# Fitting a helical minibinder to a Rieske domain

A loop histidine, of the kind that Rieske proteins use to hold their iron-sulfur cluster, is the most distinctive residue of this site. The target was a Rieske (2Fe-2S) iron-sulfur domain protein from Cyanophyceae, and the binder was a 65-residue miniprotein that met it with two helices. All structures and binding outcomes here were computer predictions, not measurements.

Target: MAKSKVASTSEVSGDKVLKAKVNGQPVLVSKSGDSYCAIAGKCPHLNLPMSKGKVENGTITCPFHGSKFDLCSGKNVEWVDSFVGIPLPGVAKKMVAMGKEPTDVASFAVSQEGEDLYIDA

Starting binder: SEQEEELEDLLELLFDAVQKLAKEVANSGSSNPTEAIVLLSMAFIRLIERLRESSSESELSLLLG

Each step edited the running best, initially the starting binder, and was compared with it.

## 1. Ser41 to His

Binder Ser41, in helix 2, rested against target Phe83. Changing it to His left the predicted hold on the target tighter, and the edit was kept.

The histidine retained Phe83, hydrogen-bonded to target His65, and reached Val96 and Met98. Its ring probably filled space that serine had left empty while supplying a polar partner for His65. Helix 1 lost some polar contacts, apparently at a tolerable cost.

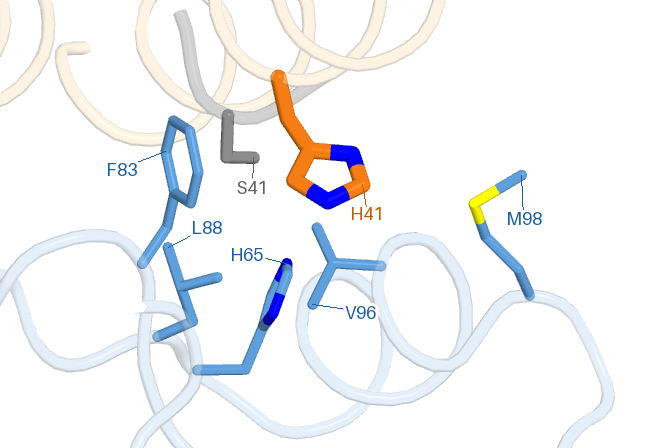
Binder Ser41 to His near target His65, Phe83, Val96 and Met98, with the old side chain gray, the new one orange and target residues blue. Here and below, any dashes link polar atoms that lie close in one sampled model; the text goes by what most predictions agree on, which may be fewer bonds.

## 2. Phe15 to Trp and Arg52 to Pro

Binder Phe15, in helix 1, lay against target Pro63, Phe64 and Val84. Binder Arg52, in helix 2, hydrogen-bonded to the backbone of target Leu46 and Asn47. In summary, Trp15 with Pro52 was a large predicted setback, and the pair was dropped.

Tryptophan kept the old neighbours and added a hydrogen bond to the Pro63 backbone, whereas proline made no lasting contact. Proline cannot donate hydrogen bonds and tends to disrupt helices, making it the likelier culprit, though this step could not separate the edits.

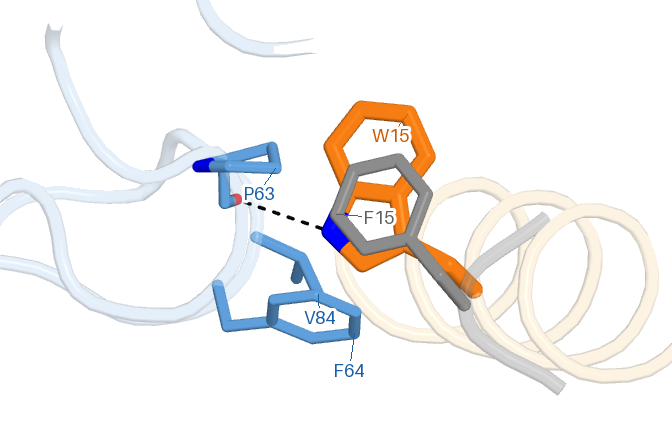
Binder Phe15 to Trp beside target Pro63, Phe64 and Val84.

## 3. Thr34 to Val and Leu39 to Arg

In helix 2, binder Thr34 touched target Pro89, while Leu39 had no regular partner. The variant carrying Val34 and Arg39 was assessed, and its predicted binding was on par with the running best. Neither edit was kept.

Valine, shaped much like threonine, still met Pro89, and Arg39 found no partner either. The threonine hydroxyl therefore seemed dispensable.

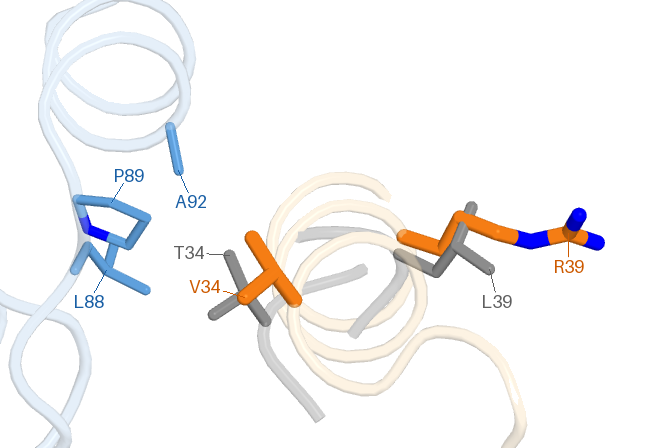
Binder Thr34 to Val and Leu39 to Arg, with target Leu88, Pro89 and Ala92.

## 4. Ala22 to Leu and Ile37 to Val

Binder Ala22, in helix 1, only grazed target Val84 and Ile86, while Ile37, in helix 2, contacted target Phe83 and Leu88. With Leu22 and Val37 in place, predicted affinity decreased, and both were discarded.

Leucine reached Phe83 and Ile86, and the shorter valine retained only Leu88. Nearby, helix 2 lost contact with target Pro89 and Ala92. Redistributing the bulk may have unseated that end of the helix, but neither edit was tested alone.

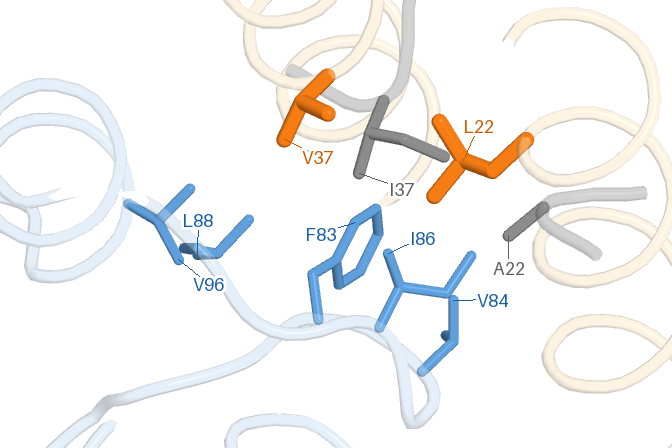
Binder Ala22 to Leu and Ile37 to Val near target Phe83, Val84, Ile86 and Leu88.

## 5. Leu40 to Trp

Binder Leu40, in helix 2, leaned on target Phe83. Relative to the running best, Trp at this position was predicted to strongly disfavor complex formation, so leucine stayed.

Despite its size, tryptophan hardly reached Phe83. The bulky ring may have fitted poorly between the binder's helices, although the contacts alone did not explain so large a loss.

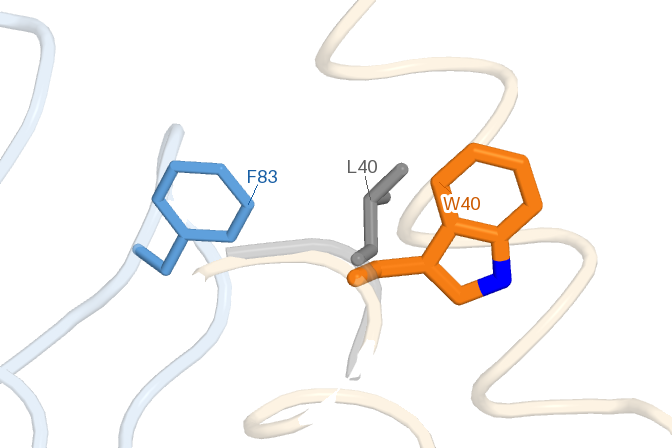
Binder Leu40 to Trp beside target Phe83.

## 6. Leu40 to Arg and Arg52 to Asn

Binder Leu40 met target Phe83, and binder Arg52 bonded to the backbone of target Leu46 and Asn47. Substituting Arg40 and Asn52 left the predicted hold far looser, and the pair was rejected.

The complex could not be modelled reliably, so no new contacts could be read. A charge at a nonpolar position and a shorter reach toward the target backbone were both plausible causes.

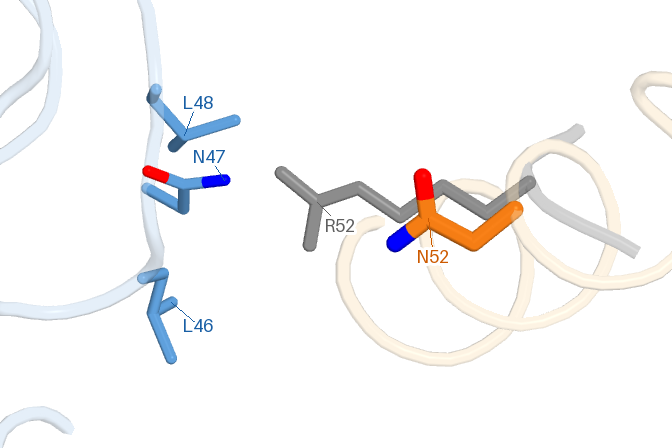
Binder Arg52 to Asn, with target Leu46, Asn47 and Leu48.

## 7. Phe15 to Arg

Binder Phe15 sat against target Pro63, Phe64 and Val84. The predicted verdict on changing it to Arg was an improvement, and this variant became the running best.

Arginine preserved those contacts and hydrogen-bonded to the Pro63 backbone. It probably suited the spot because its hydrocarbon stem could cover nonpolar surface while its tip donated to a carbonyl. Tryptophan had formed such a bond in step 2, where Pro52 could have masked any benefit.

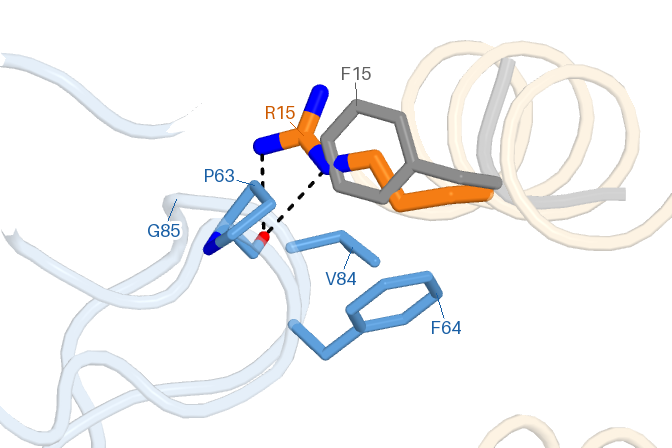
Binder Phe15 to Arg beside target Pro63, Phe64, Val84 and Gly85.

## 8. Gln19 to Leu

Binder Gln19, in helix 1, touched target Val84 and hydrogen-bonded to its backbone. The Leu19 variant was predicted to bind far more weakly than the running best and was set aside.

Leucine contacted Val84 and Ile86 but could not form the hydrogen bond. Extra nonpolar contact was apparently a poor exchange for satisfying that backbone group.

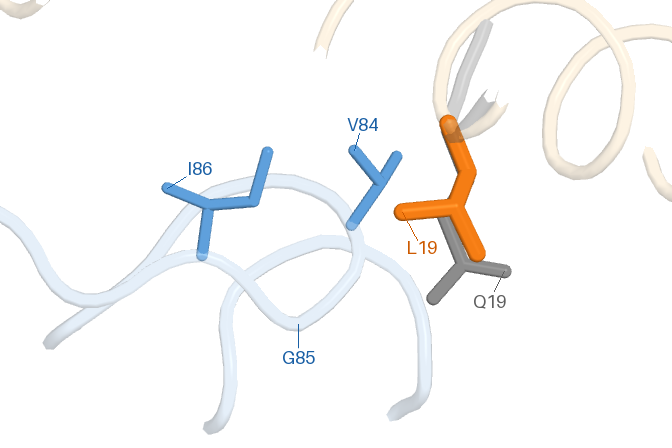
Binder Gln19 to Leu near target Val84, Gly85 and Ile86.

## 9. Arg52 to Leu

Binder Arg52 reached the backbone of target Leu46 and Asn47. As a result of changing it to Leu, predicted affinity fell, so arginine remained.

Leucine made no sustained contact, and binder Ile48 lost target Leu48. Because leucine suits helices, this lone edit suggested that arginine's hydrogen bonds themselves mattered. Their loss may also have contributed in steps 2 and 6.

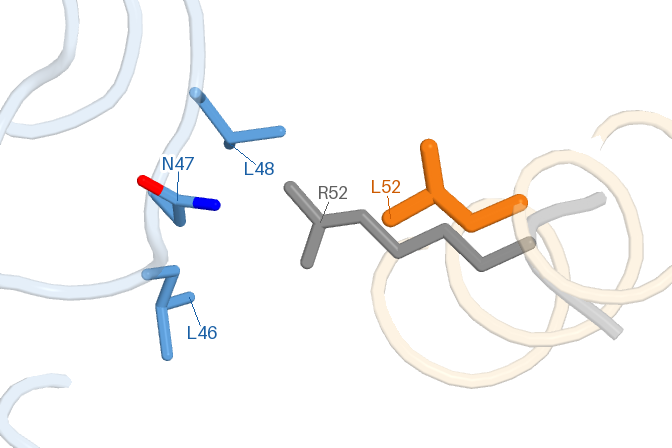
Binder Arg52 to Leu, with target Leu46, Asn47 and Leu48.

## 10. Ile37 to Leu

Binder Ile37 contacted target Phe83 and Leu88. Relative to the running best, Leu here seemed to leave modelled complex formation unaffected, and it was not adopted.

Leucine kept only Leu88, while binder Leu40 regained a Phe83 contact lost in step 7. One nonpolar neighbour may have compensated for the other.

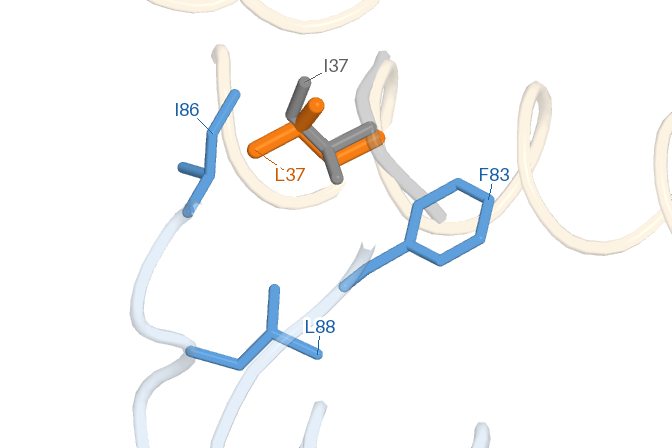
Binder Ile37 to Leu near target Phe83, Ile86 and Leu88.

## 11. Gln19 to His

Binder Gln19 lay against target Val84, bonded to its backbone. Replacing it with His left the predicted hold about as it was, and glutamine stayed.

Histidine reproduced both interactions, and binder Arg15 also bonded to the Val84 backbone. Set beside the leucine of step 8, this suggested that position 19 needed the hydrogen bond more than any particular side chain.

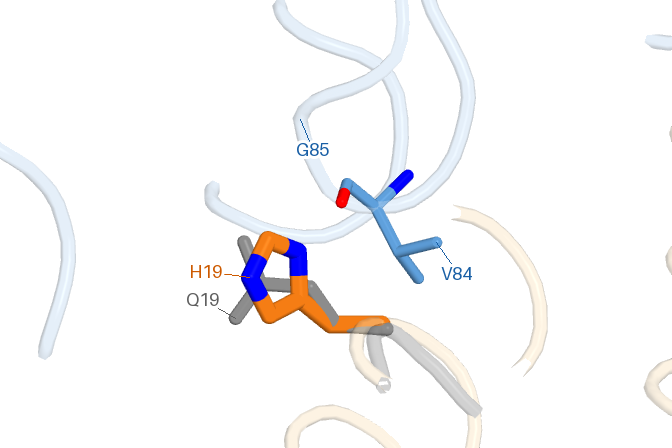
Binder Gln19 to His beside target Val84 and Gly85.

## 12. Val38 to Ile

Binder Val38, in helix 2, faced Ala92 and Met95 on a target helix. Changing it to Ile amounted to a neutral change in the prediction and was not carried forward.

Isoleucine met the same residues, while binder Ile37 lost target Leu88. The extra carbon seemed to fit without offering a net gain.

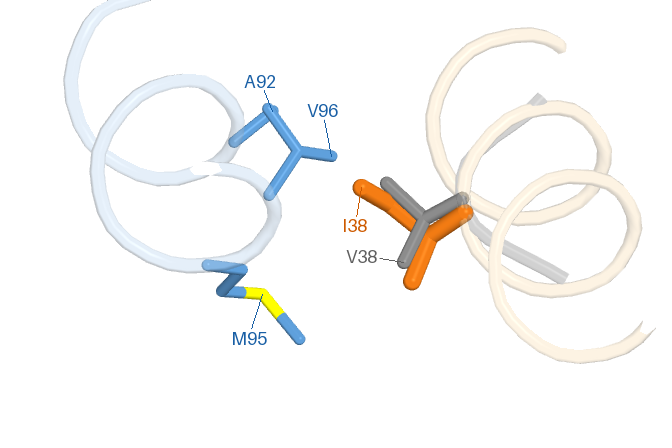
Binder Val38 to Ile against target Ala92, Met95 and Val96.

## 13. Gln19 to Tyr and His41 to Gln

Binder Gln19 bonded to the backbone of target Val84. Binder His41 bonded to target His65 amid Phe83, Val96 and Met98. The variant with Tyr19 and Gln41 had far weaker predicted binding than the running best and was dropped.

Tyrosine touched Val84 and Ile86 without the backbone bond, just as leucine had. Gln41 kept the His65 bond and added one to the Val96 backbone, but lost Met98. Step 8 made position 19 a likely cause, leaving the effect of Gln41 unresolved.

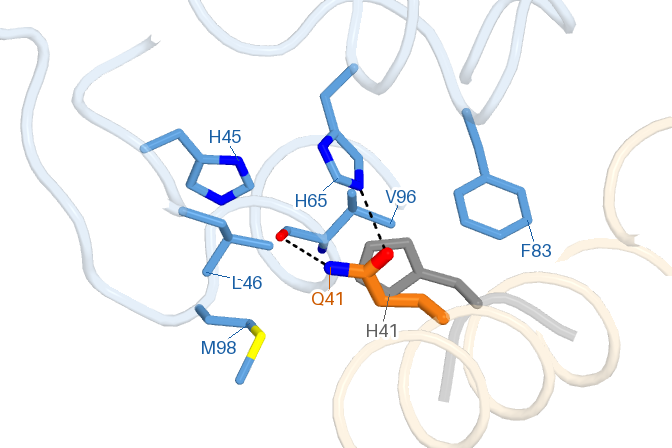
Binder His41 to Gln among target His65, Phe83, Val96 and Met98.

## 14. Glu4 to Ser

Binder Glu4, near the start of helix 1, only skimmed target Gly24. With Ser in its place, predicted affinity held, and the running best was unchanged.

Serine merely brushed target Lys21. This position probably lay too near the rim to matter much.

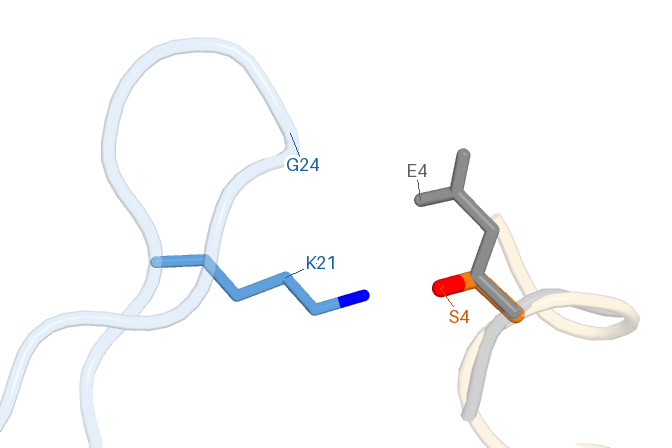
Binder Glu4 to Ser near target Lys21 and Gly24.

## 15. Glu12 to Tyr and Leu60 to Arg

Binder Glu12, in helix 1, rested against target Lys52, while Leu60, in helix 2, had no consistent target contact. Relative to the running best, Tyr12 with Arg60 was predicted to favor complex formation, and both edits were kept.

Tyrosine's ring lay against target Pro49, Lys52 and Phe64, and the residue hydrogen-bonded to Ser51 and to the backbone of Pro49, Ser51 and Lys52. Binder Glu5 and Glu8 gained polar contacts with target Lys19 and Ser51, respectively, while Ile37 lost its partners. Arg60 stayed clear of the target. Tyrosine's combination of ring and hydroxyl was the more plausible explanation, but no variant isolated it.

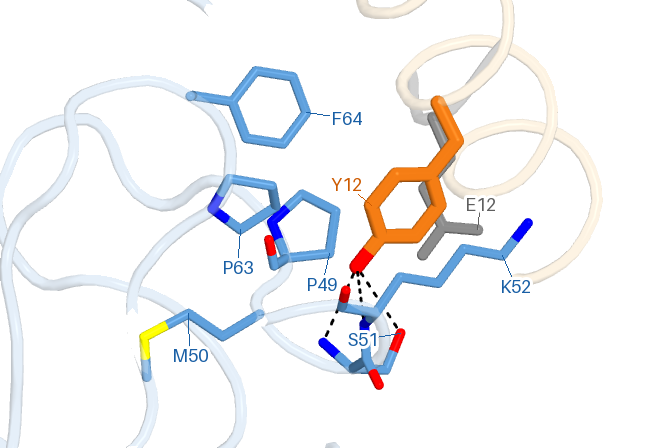
Binder Glu12 to Tyr beside target Pro49, Ser51, Lys52 and Phe64.

## 16. Glu4 to Gln and Arg15 to Glu

Binder Glu4 now formed a salt bridge with target Lys21. Binder Arg15 bonded to the backbone of target Pro63 and touched Pro63, Phe64 and Val84. Introducing Gln4 and Glu15 left the predicted hold looser, and neither was retained.

Glutamine gave up the salt bridge, and Glu15 kept only Phe64. A carboxylate cannot donate to a carbonyl, so position 15 was a reasonable suspect, although the lost salt bridge may have contributed.

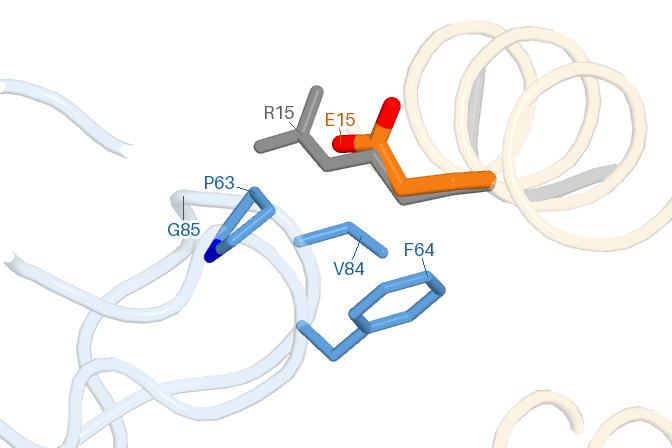
Binder Arg15 to Glu near target Pro63, Phe64 and Val84.

## 17. Glu2 to Pro

Binder Glu2, at the beginning of helix 1, had no stable target contact. The predicted result of changing it to Pro was neutral, and the edit was not kept.

Proline also stayed away from the target. A helix's first turn usually tolerates proline, which probably explained the indifference.

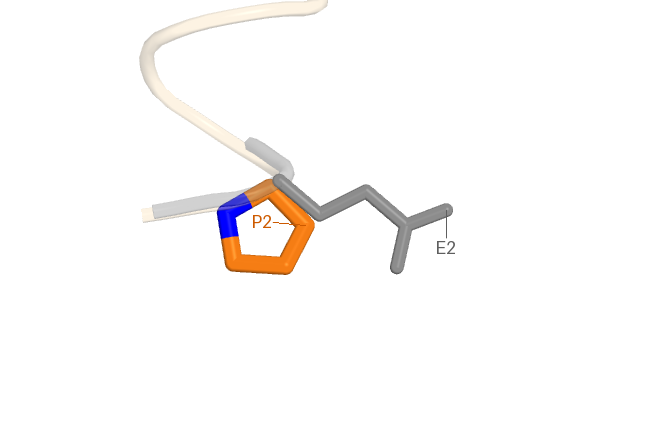
Binder Glu2 to Pro, with no target residue close enough to be drawn.

## What this target wants from a binder

The overall best came from step 15 and carried Tyr12, Arg15, His41 and Arg60. It was predicted to bind far better than the starting design, with a confidently modelled interface.

Final binder: SEQEEELEDLLYLLRDAVQKLAKEVANSGSSNPTEAIVLLHMAFIRLIERLRESSSESERSLLLG

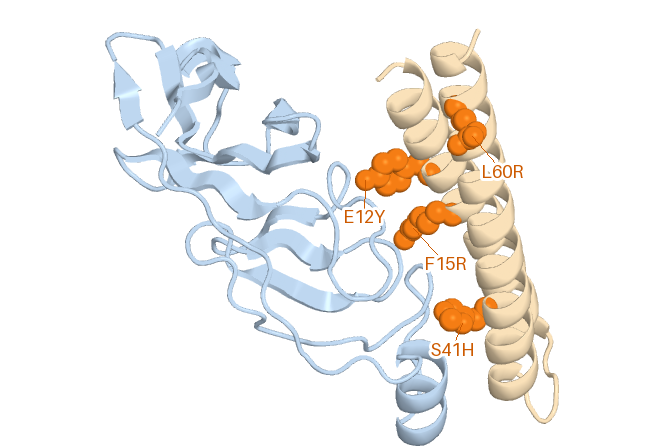
The whole final complex, with the target pale blue, the binder pale orange and side chains that differ from the start as orange spheres.

The predictions favored side chains that combined nonpolar contact with a hydrogen bond, often to the target's loop backbone. In binder helix 1, that meant Arg15 at target Pro63, Gln or His at position 19 for target Val84, and probably Tyr12 along target Pro49 to Lys52. In helix 2, it meant His41 beside target His65 and Arg52 reaching the backbone of target Leu46 and Asn47.

Around these, binder Leu11, Val18, Val38, Phe44, Ile45 and Ile48 covered nonpolar surface, and acidic residues in helix 1 met target Lys19 and Lys21, though most of these positions were never varied. Conservative swaps at binder positions 34, 37 and 38 brought no predicted gain.

The predictions argued against losing the backbone hydrogen bonds from binder positions 19 and 52, and against tryptophan at 40. On the weaker evidence of paired edits, they also discouraged arginine at 40 and glutamate at 15.